Scientist: The target is a bacterial cytidine deaminase, with this sequence: MKNQTSIPQKQIDILVEAAQKALTKAYAPYSQFQVGAAVLTKQGQIFTGCNVENVSYGLSICAERNAIAAAVAIEGGDTIEVVAIAIANNRQILCSPCGACRQVIQELGQKATVIFQDRAGWQATSIENLLPQGFSF

The starting design is an 86-residue minibinder: QNWKNLSKKEIGELLRKAMFLYIDGKEKESDEVLKKIGPYGADNKSYAKMAREYYKSYYPRLKKEYPEVTEEEGKDEVYLFAMHSF

Here is the predicted structure of the unmutated complex.
Amino acid sequence: MKNQTSIPQKQIDILVEAAQKALTKAYAPYSQFQVGAAVLTKQGQIFTGCNVENVSYGLSICAERNAIAAAVAIEGGDTIEVVAIAIANNRQILCSPCGACRQVIQELGQKATVIFQDRAGWQATSIENLLPQGFSF
Amino acid sequence: QNWKNLSKKEIGELLRKAMFLYIDGKEKESDEVLKKIGPYGADNKSYAKMAREYYKSYYPRLKKEYPEVTEEEGKDEVYLFAMHSF
């Protein structure tokens, strides 16, 4: 684990395990690429989500958005703040948020920690360190 | 073929094929593949265009860091990004 944040390793492990459990529930019949996410809020609660594919690409909903939506639905839009998010997949390949999901995370957690896999293993870094990739909707 | 009789796995294979073709600049061929999945084919064209633009910057960076990665592997990762988080 490469951890460039102040989030304790025990908290990272809890979020990763929650994301790994969530991905097993994904609706991914088109690609069989299952993704799960676990969001830690400022109130200390953890919310999970998984991807929901659609035959129309633009209607697919990423795991990150589903986890954040679940958190907002319980804690309320006026009080929500995302502190960290873990993202896991069933192929152990790069699963960092793309431009759209980065914007969604930044909106609710300007300094949120993102925990994800790349080809070198698990990483934890701030959303600020994840530069735009040149793709947007 | 009647798109209503395709399995979801078959639809997924067609979506992947169409995206690879579009990334390769074979837009007419991509459009023909998308027509096989009925009215939703046209909805995916603009998304395939965004994926091609993303691939242009993504694959060179990926190749620099991992020299053994093939173009096919890079396109597959972009396809998966499209199905997950675009």

Where do they meet?

Colleague: Mostly along the target's loops. Target Tyr57 lies against binder Leu15 and Met19 in helix 1, Asn44 and Tyr47 in helix 3, and Tyr79 and Met83 in helix 4. Helix 4 also reaches target Tyr30, Ser31 and Phe33, and forms salt bridges with target Arg91 and Arg119. Every structure and outcome here is a model's prediction, not a laboratory measurement.

Scientist: Each trial makes a change to the incumbent, the best design so far. What does N44D do?

Colleague: It comes out level with the start in the prediction. Binder Asn44 hydrogen-bonds to the backbone of target Val55 and Tyr57 and rests against Tyr57, while aspartate keeps no steady contact. The contacts don't explain why that costs nothing.

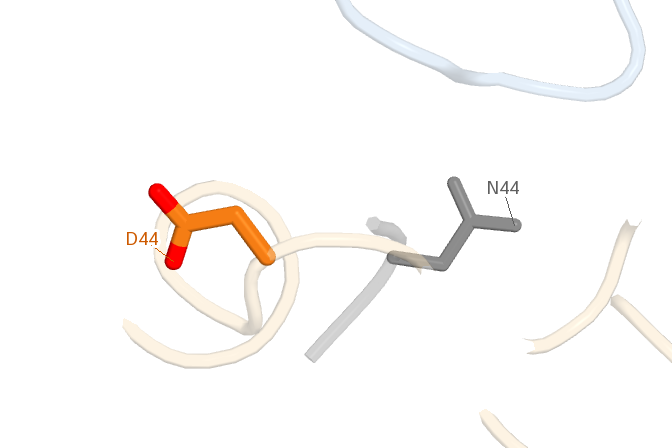
N44D with the old binder laid onto the new pose, in the close-up colours of gray for old, orange for new and blue for target, though no target residue is near enough to draw. Here and below, any dashes link polar atoms that lie close in one sampled model; the discussion ignores those that don't recur across predictions.

Scientist: And A82E, in helix 4?

Colleague: No predicted gain or loss. Alanine and glutamate both merely graze target Tyr57, so the new charge finds no partner. Binder Phe86 picks up contacts with target Tyr57, Gly58 and Cys62, while binder Leu62 leaves target Arg119.

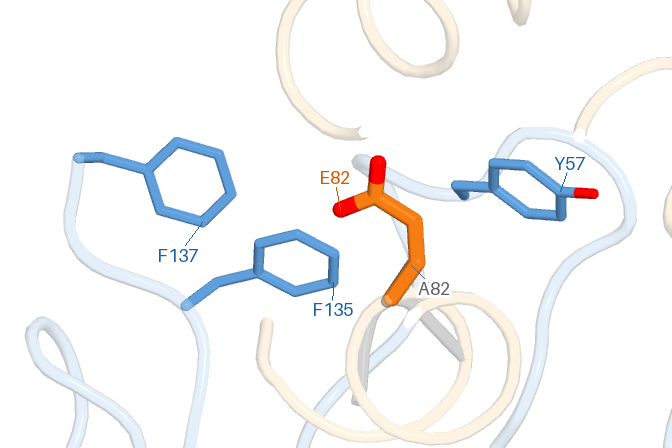
A82E with target Tyr57, Phe135 and Phe137.

Scientist: What about K8Y, in helix 1?

Colleague: It ties with the incumbent. Tyrosine lies against target Pro29 and Tyr30 as lysine does, but drops the hydrogen bond to target Tyr27, which suggests that bond is dispensable. Elsewhere, binder Leu15 reaches target Tyr30, and the backbone of binder Met83 hydrogen-bonds to target Ser60.

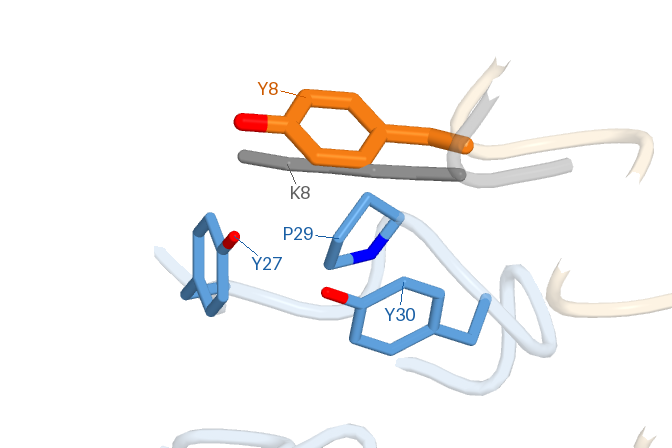
K8Y with target Tyr27, Pro29 and Tyr30.

Scientist: How does Y40W fare?

Colleague: It is expected neither to help nor to hurt. Either ring at this binder loop position covers target Val55, and so small a side chain may offer tryptophan little more to bury. The bond from binder Met83 to target Ser60 appears here too.

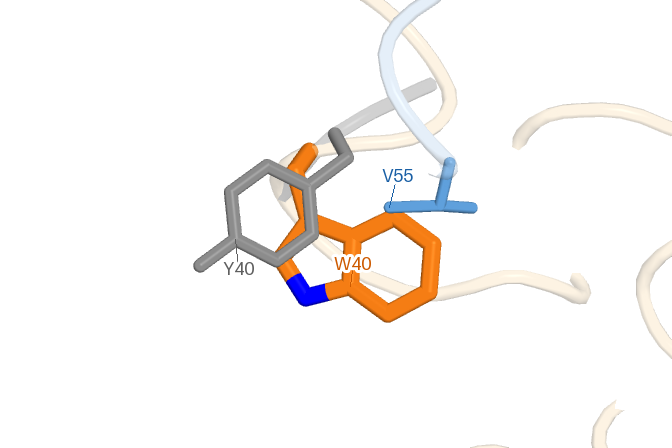
Y40W with target Val55.

Scientist: Next is R61Y, in helix 3.

Colleague: The predicted result is a draw. Binder Arg61 only brushes target Gln133, and tyrosine makes no lasting contact, so there seems little at stake. Binder Leu62 again parts from target Arg119.

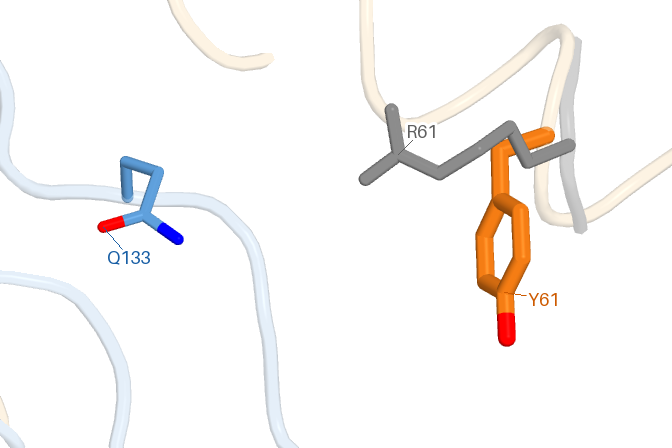
R61Y with target Gln133.

Scientist: What happens with Y66Q?

Colleague: The score doesn't separate it from the incumbent. In this binder loop, glutamine lies against target Arg119 just as tyrosine does. Aromatic rings can pair well with arginine, but this contact apparently doesn't need one.

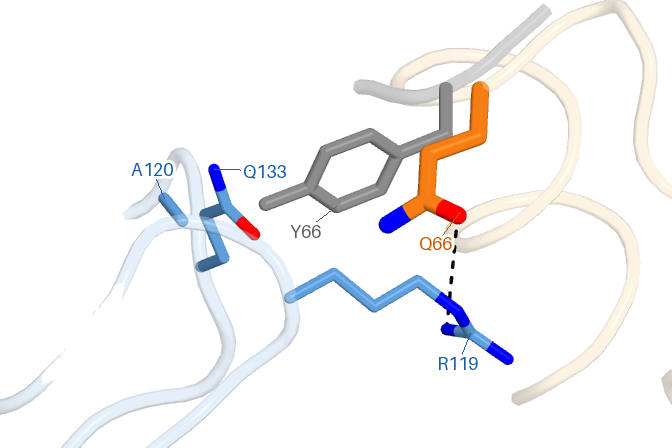
Y66Q with target Arg119, Ala120 and Gln133.

Scientist: And Y79F, in helix 4?

Colleague: It is expected to be a stronger binder, and becomes the incumbent. The ring still sits against target Ser31 and Tyr57, now without its hydroxyl. Burying a hydroxyl without a partner costs energy, so a purely nonpolar group may suit this spot better. Binder Ala82 also settles against target Tyr57. The Met83 bond to target Ser60 returns and binder Leu62 leaves target Arg119, but both shifts also occur in ties.

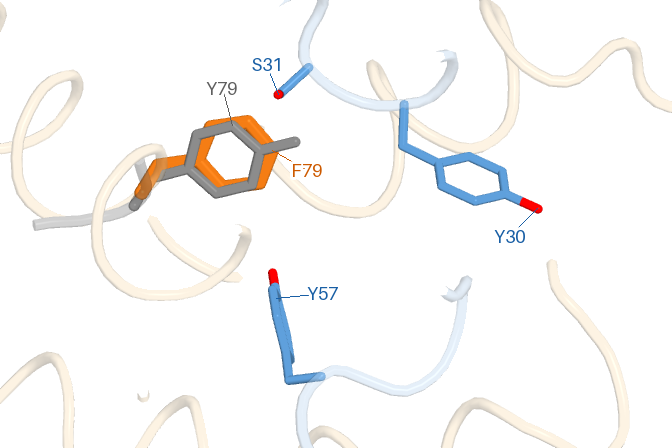
Y79F with target Tyr30, Ser31 and Tyr57.

Scientist: What does F79I do at the same position?

Colleague: It matches the incumbent in the prediction, and phenylalanine stays. Isoleucine keeps target Tyr57 but no longer reaches target Ser31. Binder Met19 and Asn44 lose their packing with Tyr57, and binder Leu80 with target Arg91. Taken with the tyrosine result, this suggests that being nonpolar matters more here than being aromatic.

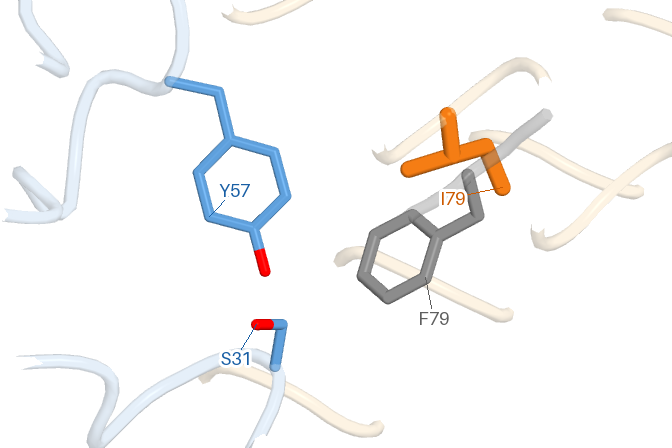
F79I with target Ser31 and Tyr57.

Scientist: How about S85G, in the binder's tail?

Colleague: Predicted binding is essentially unchanged. Serine rests on target Cys98, whereas glycine only skims target Ser60, Cys62, Arg65 and Cys101. Backbone hydrogen bonds form from binder Phe86 to target Arg65 and from binder Leu15 to target Tyr57, while binder Phe79 and Ala82 slip off Tyr57. These shifts may offset one another.

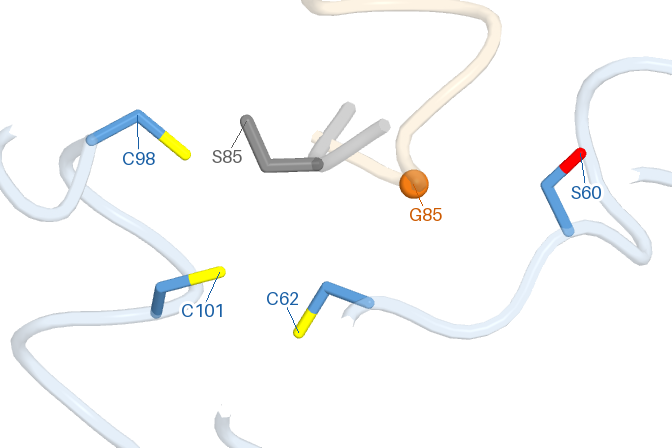
S85G with target Ser60, Cys62, Cys98 and Cys101.

Scientist: Then Y47V, in helix 3?

Colleague: That is a predicted loss, so Tyr47 stays. The binder's tyrosine spans target Tyr57 and Gly58, but valine reaches only Tyr57. Glycine leaves backbone exposed for a flat ring to cover, and valine is probably too short, besides being less suited to a helix. Binder Ala82 leaves target Tyr57 and binder Leu15 gains a backbone bond to it, though both happen harmlessly with S85G.

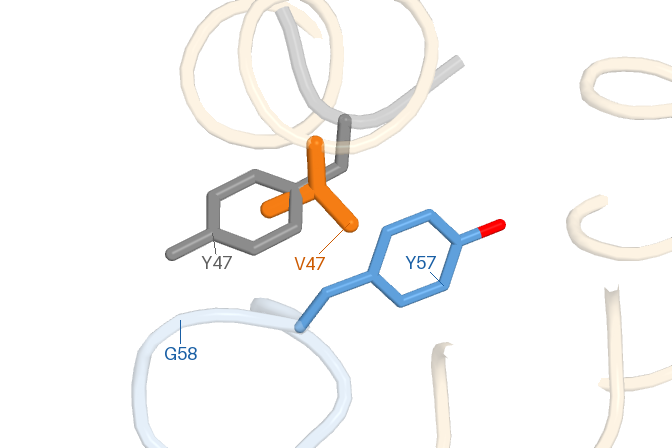
Y47V with target Tyr57 and Gly58.

Scientist: What comes of M83F, in helix 4?

Colleague: It comes out ahead in the prediction and takes over as incumbent, carrying Y79F with it. Phenylalanine keeps methionine's contacts with target Tyr30, Ser31, Glu53 and Tyr57, and presses against target Ser60 in place of the backbone hydrogen bond. A broad, rigid ring plausibly fills this tyrosine-lined space better than a flexible chain.

The surroundings shift too, which may contribute. Binder Asp43 now meets target Ser56 and Tyr57 and hydrogen-bonds to the Tyr57 backbone, while binder Asn44 loses its bond there. Binder His84 gives up its bonds to the backbone of target Cys62 and Ala63.

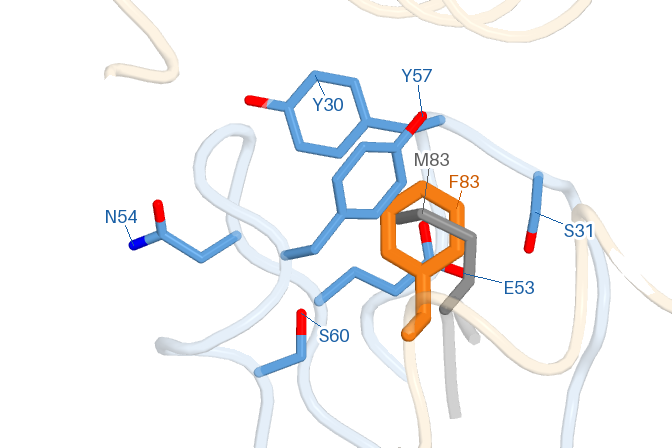
M83F with target Tyr30, Ser31, Glu53, Asn54, Tyr57 and Ser60.

Scientist: And R61I?

Colleague: Neither superior nor inferior by the score. In this incumbent, binder Arg61 hydrogen-bonds to the backbone of Phe137, the target's last residue. Isoleucine can't do that and only grazes it. With tyrosine also tolerated earlier, the position seems to contribute little.

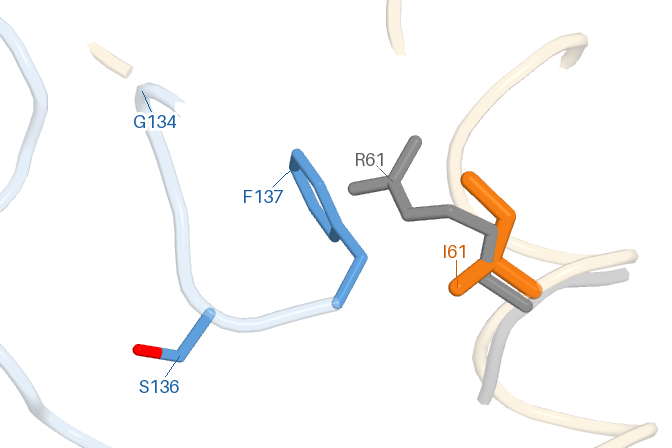
R61I with target Gly134, Ser136 and Phe137.

Scientist: What about G41I, in the loop before helix 3?

Colleague: It is expected to hurt, and glycine is kept. The backbone of binder Gly41 hydrogen-bonds to target Ser56, and isoleucine trades that for a nonpolar contact with target Val55. Binder Leu15 also loses target Tyr57, and binder Asn44 its bond to the Val55 backbone. Glycine allows close approaches and backbone angles that a branched residue resists, so the loop probably no longer seats as well.

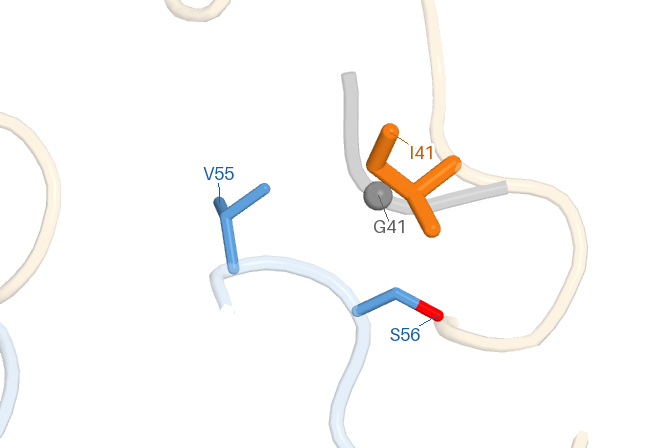
G41I with target Val55 and Ser56.

Scientist: How does E77Q turn out?

Colleague: It draws level in the prediction. Glu77, in the binder's helix 4, lies against target Ile93 and forms a salt bridge with target Arg119. Neutral glutamine loses the bridge and hardly reaches Ile93, while binder Ser85 gains a hydrogen bond to target Arg65. That may compensate, or the bridge may be worth little, as is common where water competes.

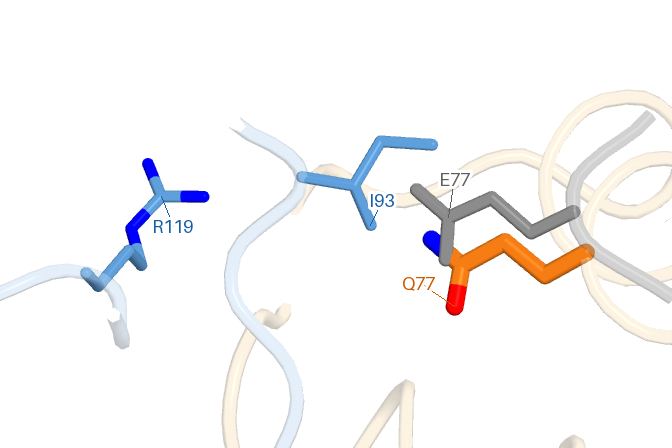
E77Q with target Ile93 and Arg119.

Scientist: And H84Q, at the end of that helix?

Colleague: No real difference is predicted. Binder His84 nestles against target Phe33, Val35 and Asn51, and glutamine retains only Phe33. The histidine's further contacts seem to add little.

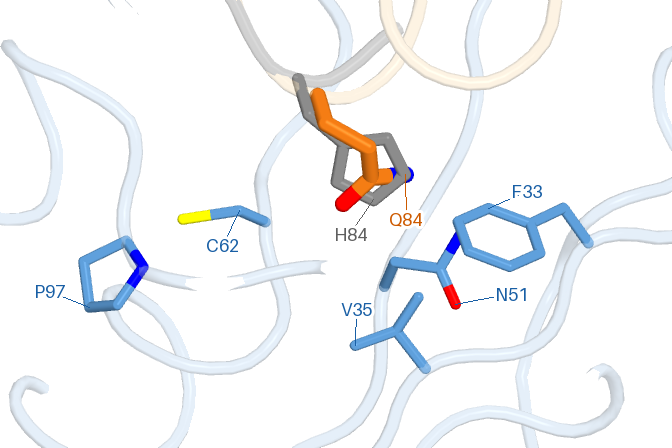
H84Q with target Phe33, Val35, Asn51, Cys62 and Pro97.

Scientist: What does L15F do, in helix 1?

Colleague: It is expected to be a much weaker binder, so Leu15 stays. Both side chains touch target Tyr57, but with phenylalanine, binder Asp43 loses its hold on target Ser56 and Tyr57, hydrogen bond included. New contacts from binder Lys9, Asn44 and His84 to target Pro29, Tyr57 and Ala63, respectively, don't make up for it. The larger ring may crowd Tyr57 and disturb the fit around it.

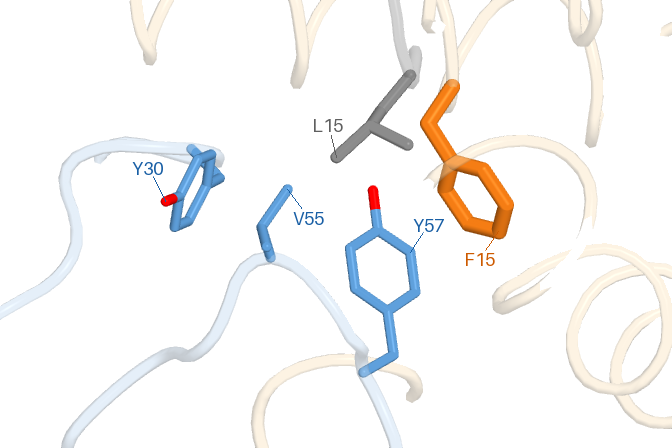
L15F with target Tyr30, Val55 and Tyr57.

Scientist: And V69I?

Colleague: It is on a par with the incumbent by the score. Valine, in a binder loop, leans on target Arg119, while isoleucine only skirts it despite being larger. This contact looks peripheral.

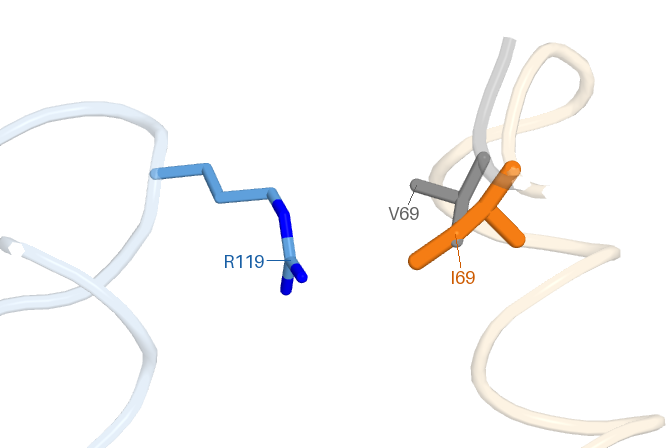
V69I with target Arg119.

Scientist: Which design is best overall?

Colleague: The one carrying Y79F/M83F. It comes out far ahead of the start in the prediction, with a confidently modelled interface: QNWKNLSKKEIGELLRKAMFLYIDGKEKESDEVLKKIGPYGADNKSYAKMAREYYKSYYPRLKKEYPEVTEEEGKDEVFLFAFHSF

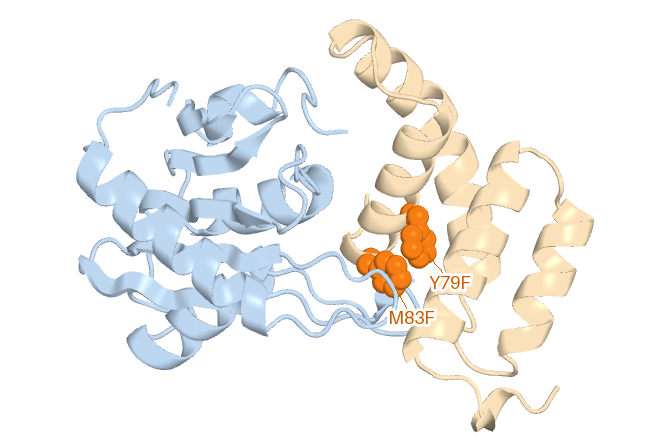
The final complex, with the target pale blue, the binder pale orange and the side chains that differ from the start as orange spheres.

Scientist: So what does this target want from a binder?

Colleague: The predictions favor a close, largely nonpolar fit around target Tyr57 and the nearby Tyr30 and Ser31. On the binder, that means phenylalanine over methionine at 83, and phenylalanine or isoleucine over tyrosine at 79. They favor tyrosine at 47, reaching target Gly58, leucine at 15, and glycine at 41, whose backbone bonds to target Ser56.

They argue against adding bulk at binder positions 15 and 41 or shortening 47. Size has to suit the spot, since phenylalanine beside target Tyr57 is a predicted gain at 83 and a large predicted loss at 15. The single changes tried at binder positions 8, 40, 44, 61, 66, 69, 77, 82, 84 and 85 are all about neutral, even where they remove hydrogen bonds or a salt bridge. The predictions therefore favor getting the fit around target Tyr57 settled before adjusting contacts farther out.